Mutating a minibinder against a MarR family regulator

The target is a DNA-binding MarR family transcriptional regulator from Actinomycetes.

Target sequence: MCQAVWSTTVSTSEPPRVPPAGSAFLLTQLGTHAASAFAERIARLDLTPPQTGLLRVVASEPGRSQQALAQQLGTPPTRLVALVDGLEERGLLERRRNPGDRRLHAVHLGPAGEKLMGEIRDVAREHDDAVLAPLDDDERARLRELLGKLADAHGLTPGVHPGYRHLGAPDAKGAPGDQAS

Starting binder sequence: SILKTIVEELRRAAEKATTLEEYEAIARALIRALAIIEAQMDEAEERRERARARGDRREEREAEEELRELDDIIDDALNLLIDAKDAIKRLQ

Folding the sequences together gives this model.
């Protein structure tokens, strides 16, 4: 009885106001916005964000196996193989056989990939500056510290986007199974 | 484990293969095996995280050991898949 009266009184007299956004919701909004903006910026280099993330990891730690890279990026190994295939076709990555065991393959930057890394770093810097443009240097430093603290507490790998588990662009698939015909 | 046995059988099949059709069948089988191994990795990672959350160190260590074993199997399967794809490319 009281709950019915309560609900009717509150919900029917005015349109609902949007409540002030909490910090976690703002992080989701800003993360989505930043991801879209980065994708647009990096597209000028004919790269997707997953391709860029893989190139950055290989540049930092050359000679790792594809399984080690898949673990680090949090992506299924078969999707990582497809990404490496595509970047190798462009000369951006190379698979080299391990000199101590020729059954093993190690991933390195190709010559074109080494040349492109400078441009990737420039795009990343431009992206960061654009996203953080409203903040002064002290605010940016404080934000970086706070975001780092949250990332550490949640066990996030530095520099690795959590959505990389689905590296390789999803095709125009709809609901699961719709494209299987 | 069964998965290690499957990957070793696919290795032996790849050593004997000579035709495009044989390498294509091996690559398809490796992709299916990898999907199964990936699912088991996900399950073991979840078990590890639940064990950490409740302080169960024994279950955590068991999950970590399974993850190491699956990691080795995946590494073998990925290298075989790369070799099979290279062979398909040469024979086309």

Every structure and every effect on binding described here is predicted by computation, not measured.

What happens when the binder takes L34I and I82F together? Predicted affinity falls against the reference, meaning the best design so far, on which each step is built. In the starting design, binder L34 on helix 2 rests against target T78, and binder I82 on helix 3 against target Q66, R95 and H105. The variant cannot be placed reliably, and neither mutation can be blamed alone.

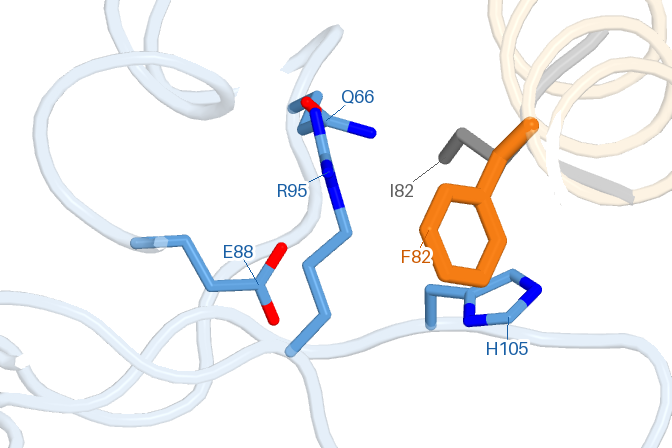
I82F overlaid on the reference pose near target Q66, E88, R95 and H105, with the old side chain gray, the new one orange and target residues blue. Dashes in these pictures mark polar contacts in a single prediction; the description keeps to bonds found in a majority of the models.

How does E38Y fare on helix 2? It lowers predicted affinity. Binder E38 lies against target P76 and P77 and hydrogen-bonds to both the backbone and side chain of target T78. Tyrosine yields no dependable pose, plausibly because its bulky ring and single hydroxyl cannot reproduce the carboxylate's bonds.

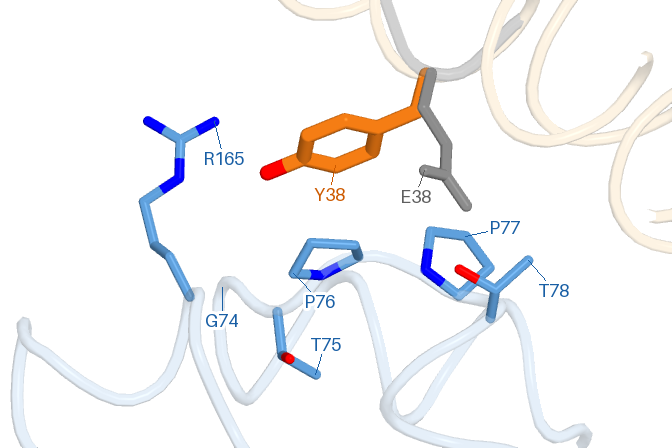
E38Y overlaid on the reference pose near target P76, P77 and T78.

What does I82K do? Predicted affinity falls, and the binder's placement becomes uncertain. Lysine would bring a long, positive side chain to where isoleucine touches target R95, so repulsion is a possible cause.

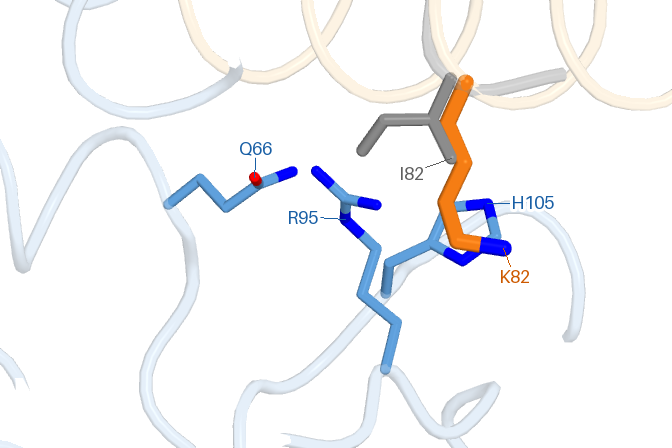
I82K overlaid on the reference pose near target Q66, R95 and H105.

What comes of pairing E38T with N79E? The pair brings predicted affinity down. Binder N79, on helix 3, touches target L104 and H105 and hydrogen-bonds to the backbone of H105. Glutamate lacks asparagine's amide donor, and threonine at 38 may be too short to reach target T78. With no trustworthy model of the complex, either mutation could be responsible.

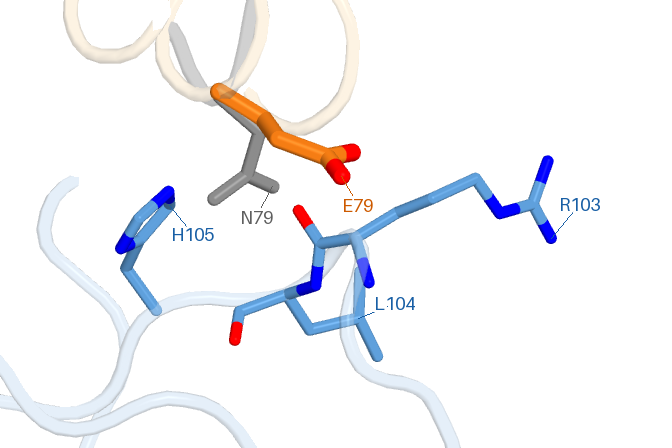
N79E overlaid on the reference pose near target R103, L104 and H105.

What about I82T? Predicted affinity rises sharply, and this variant becomes the reference. Threonine keeps isoleucine's contacts with target R95 and H105 and makes a hydrogen bond to target Q66. A small, branched side chain with a hydroxyl seems to suit this polar patch. Elsewhere, binder E38 and D75 gain packing against target T78 and Q67 respectively, while binder K85 loses touch with target V81.

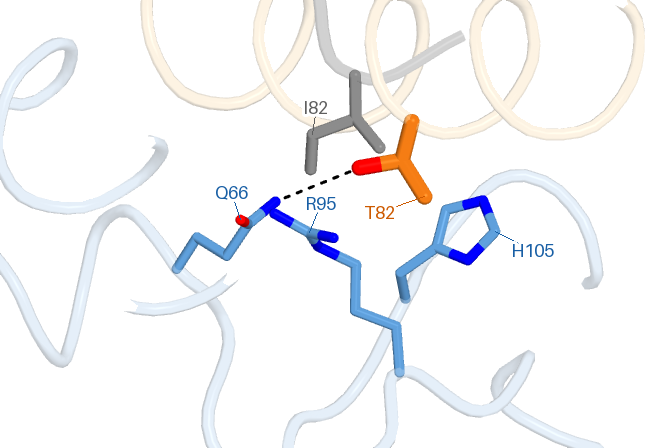
I82T beside target Q66, R95 and H105.

How do D42H and N79K fare together? Predicted affinity falls steeply, and no clear binding position emerges. Binder D42, on helix 2, has no lasting contact with the target, whereas binder N79 now lies against target R103 as well as L104 and H105. Lysine could forfeit the backbone hydrogen bond and be repelled by R103, though this step does not separate the two mutations.

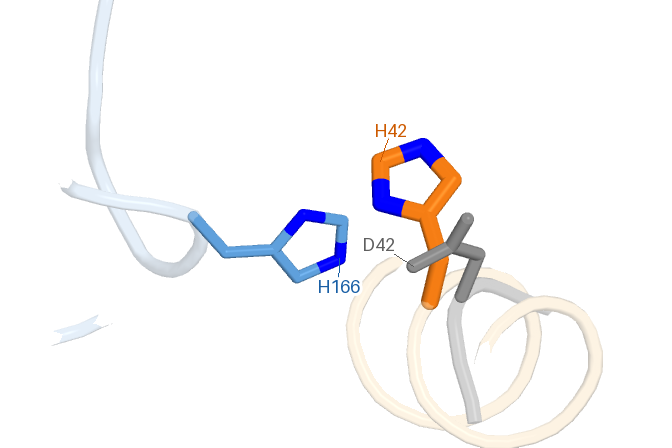
D42H overlaid on the reference pose near target H166.

And D42N with I74R? There is a large fall in predicted affinity. Binder I74, on helix 3, fits against target Q67 and P77, and a long, charged arginine is probably a poor partner for the nonpolar proline ring. The variant's contacts cannot be read with confidence, and D42N may share in the loss.

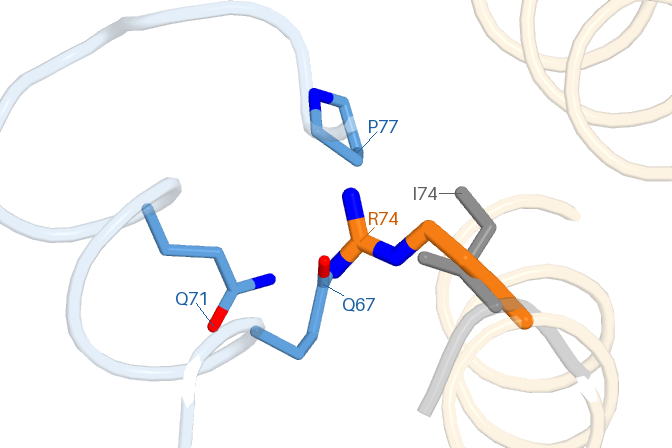
I74R overlaid on the reference pose near target Q67, Q71 and P77.

What follows from L34F and L81E? Predicted affinity drops. Phenylalanine at 34 still meets target T78, and glutamate at 81, on helix 3, only grazes target V81, as leucine does. Binder D75 gains a hydrogen bond to target S65, but binder T82 loses its bond to target Q66, and binder K85 comes near the like charge of target R95. Those last two changes may account for the fall, though they cannot be traced to one mutation.

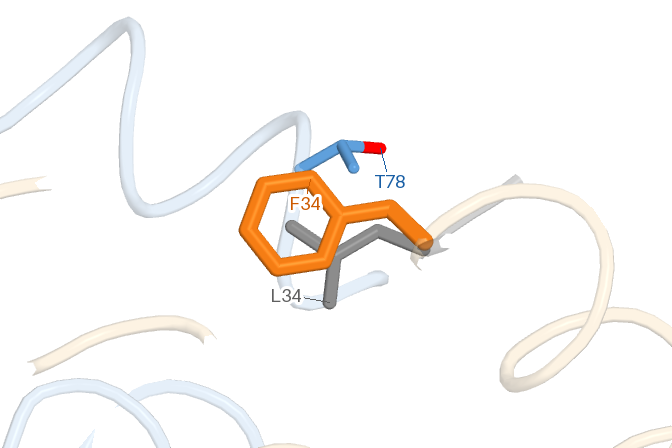
L34F beside target T78.

What if E38W is combined with T82E? Predicted affinity ends far below that of the reference, and the complex cannot be modelled reliably. Both mutations replace hydrogen-bonding residues: binder E38 bonds to target T78, and binder T82 to target Q66. Tryptophan has no carboxylate to offer, and glutamate may be too long for threonine's place, so both could contribute.

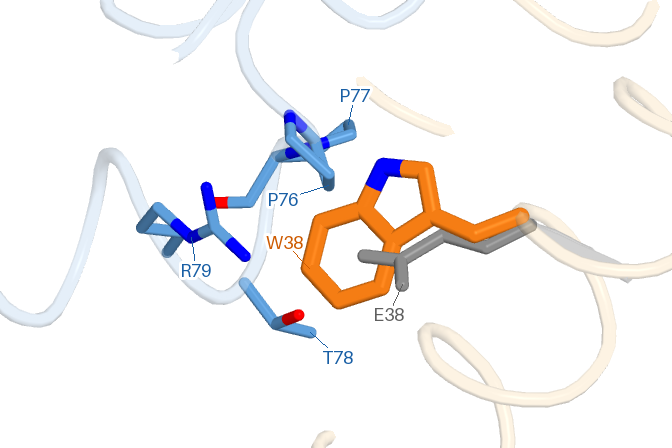
E38W overlaid on the reference pose near target P76, P77, T78 and R79.

How does the binder respond to E38Y with T82S? Its predicted affinity falls sharply, and it finds no convincing position on the target. Serine retains a hydroxyl that might reach target Q66 but gives up threonine's methyl group. Since E38Y alone lowers predicted affinity in the starting design, lost bonds to target T78 are a likely factor, while serine's own effect is unknown.

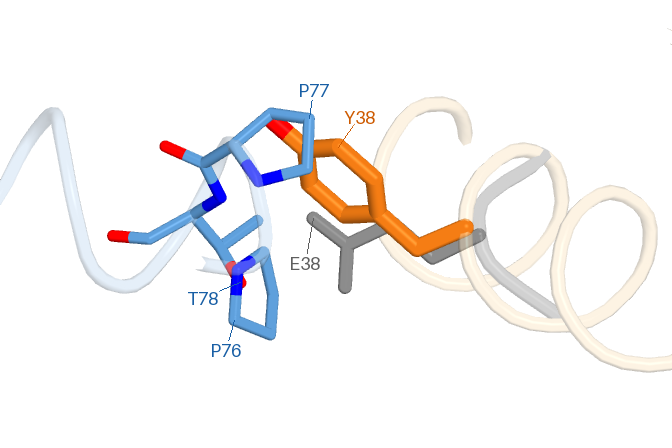
E38Y laid onto the reference pose beside target P76, P77 and T78.

What does T82N do by itself? It lowers predicted affinity. Asparagine preserves the hydrogen bond to target Q66 and the packing against R95 and H105, and adds a bond to R95. Binder D86 also gains a salt bridge with target R97, while binder L34 loses contact with target T78. These contacts do not readily explain the fall, but they show that extra polar bonds need not improve a prediction.

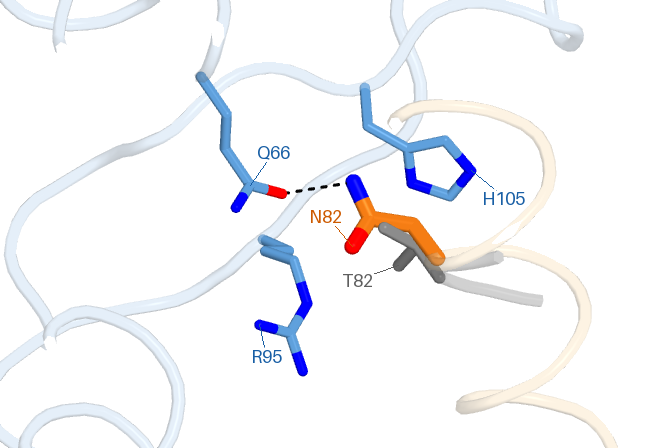
T82N beside target Q66, R95 and H105.

What is the effect of I74H? Predicted affinity falls a long way, leaving the binding arrangement in doubt. Isoleucine offers target Q67 and P77 a branched hydrocarbon surface, which a flat, polar histidine ring presumably cannot match. The same reading fits the earlier step with arginine here.

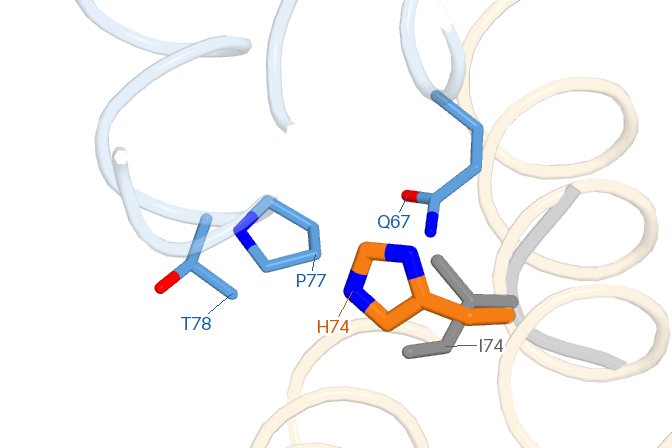
I74H overlaid on the reference pose near target Q67, P77 and T78.

Where does A35L lead? Predicted affinity rises, and the mutation joins I82T in the reference. Binder A35, on helix 2, makes no consistent contact, but leucine reaches target T78. The binder shifts on the target, and its E38 regains contact with target P76. The larger nonpolar side chain probably helps by filling space that alanine leaves open.

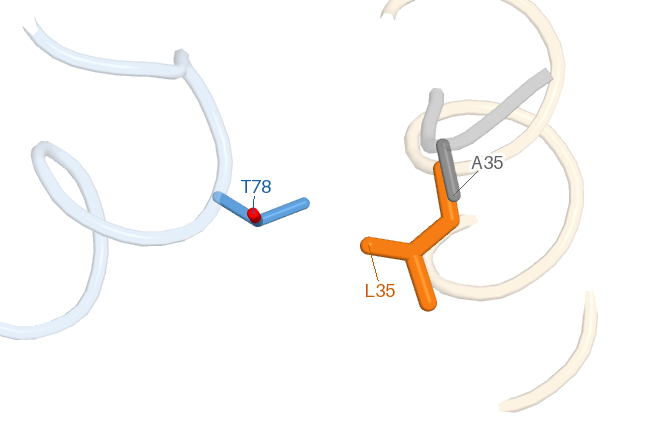
A35L beside target T78.

How does N79D compare? Predicted affinity goes down. Aspartate forms a salt bridge with target R97, rests against target R103 and L104, and hydrogen-bonds to the L104 backbone and the H105 side chain. However, asparagine's bond to the H105 backbone is gone, the binder moves, and binder L81 parts from target V81. That backbone bond may matter more than its replacements, which would also fit the variants with glutamate and lysine here.

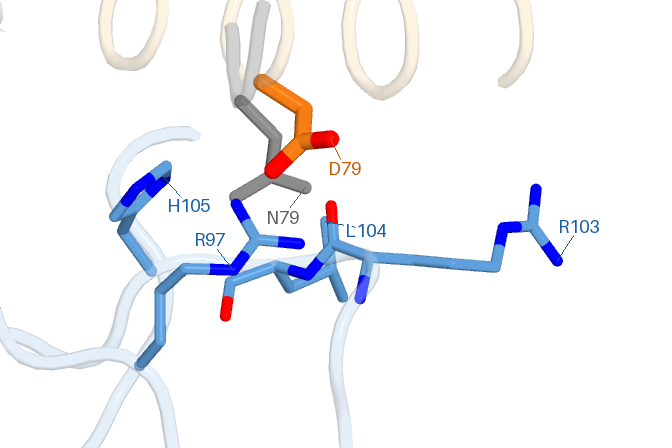
N79D beside target R97, R103, L104 and H105.

What happens with Y23F? Predicted affinity is essentially unchanged, and the reference keeps its tyrosine. Neither side chain at this helix 2 position engages the target steadily, so removing the hydroxyl appears to matter little to the interface.

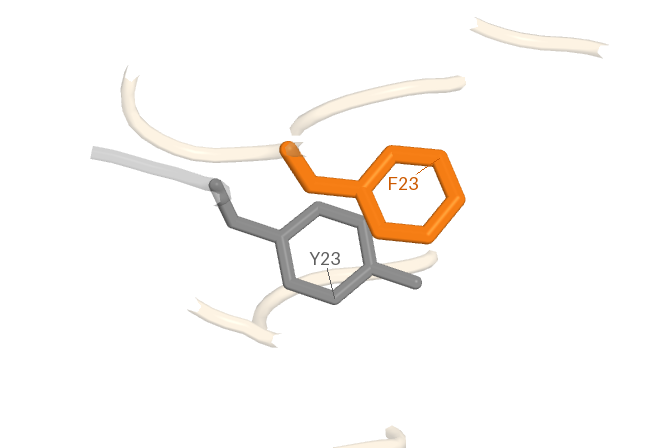
Y23F, with no target residue near enough to be drawn.

What do E38R and R68M do together? They lower predicted affinity greatly. The binder shifts, and arginine at 38 touches only target P76, losing glutamate's packing against target P77 and T78 and both hydrogen bonds to T78. Binder position 68, on helix 3, has no regular target contact before or after. E38R is therefore the likelier cause, although it is not tested alone.

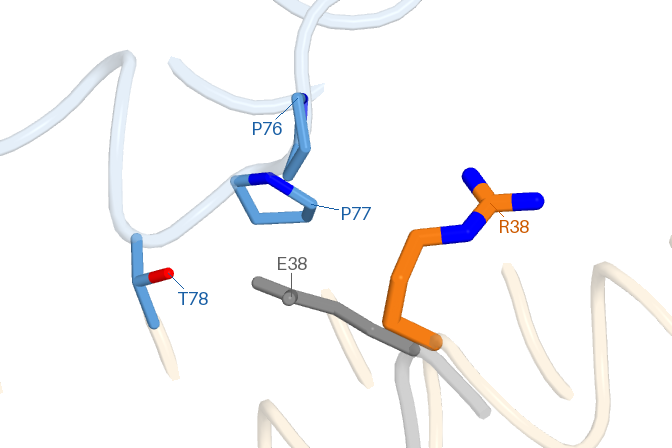
E38R beside target P76, P77 and T78.

What results from I37L with D71S? Predicted affinity rises, and both mutations enter the reference. Binder position 37, on helix 2, makes no sustained contact with either side chain. On helix 3, binder D71 hydrogen-bonds to target Q67 and Q71, while the smaller, neutral serine keeps only the bond to Q67. The binder also changes position. The contacts do not explain the gain, and neither mutation can take sole credit.

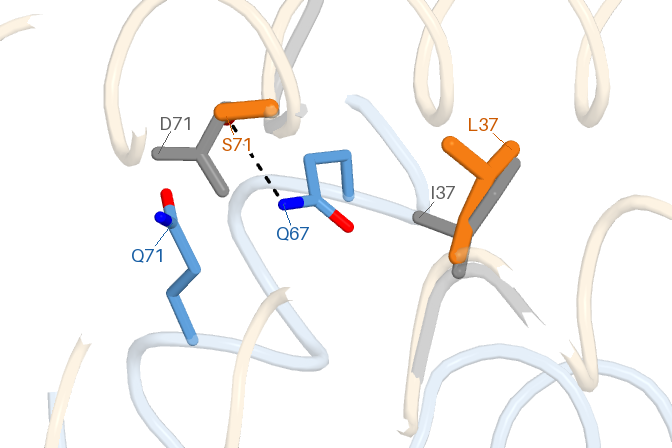
D71S and I37L, with target Q67 and Q71.

Which design ranks highest overall? It carries A35L, I37L, D71S and I82T, with a confidently modelled interface and a predicted affinity far above that of the start.

Final binder sequence: SILKTIVEELRRAAEKATTLEEYEAIARALIRALLILEAQMDEAEERRERARARGDRREEREAEEELRELSDIIDDALNLLTDAKDAIKRLQ

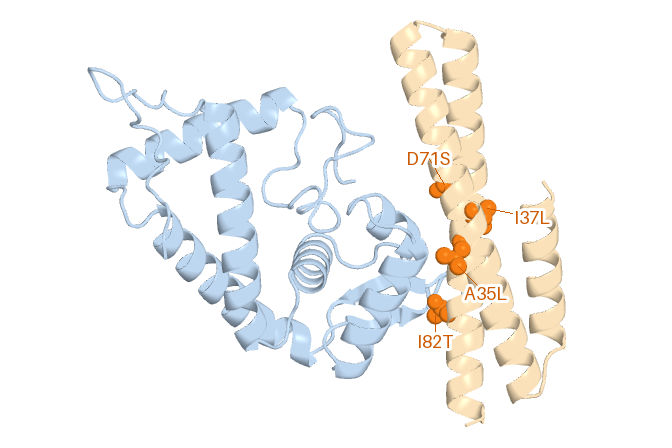
The whole final complex, with the target pale blue, the binder pale orange and the side chains that differ from the start as orange spheres.

What does this target want from a binder? On helix 2, the predictions favor glutamate at 38, hydrogen-bonded twice to target T78, with leucines at 34 and 35 resting against that same residue. On helix 3, they favor aliphatic side chains against target Q67 and P77, supplied by binder I74 and the untested L78. They also favor asparagine at 79 for the backbone of target H105, and a compact threonine at 82 for target Q66. Serine at 71 and leucine at 37 are supported only as a pair. Binder D83 and K85 form salt bridges with target R97 and D85 respectively, though no step tests their worth. The predictions argue against replacing binder E38 or N79, against polar or charged residues at 74, and against side chains larger than threonine at 82, including a positive one beside target R95.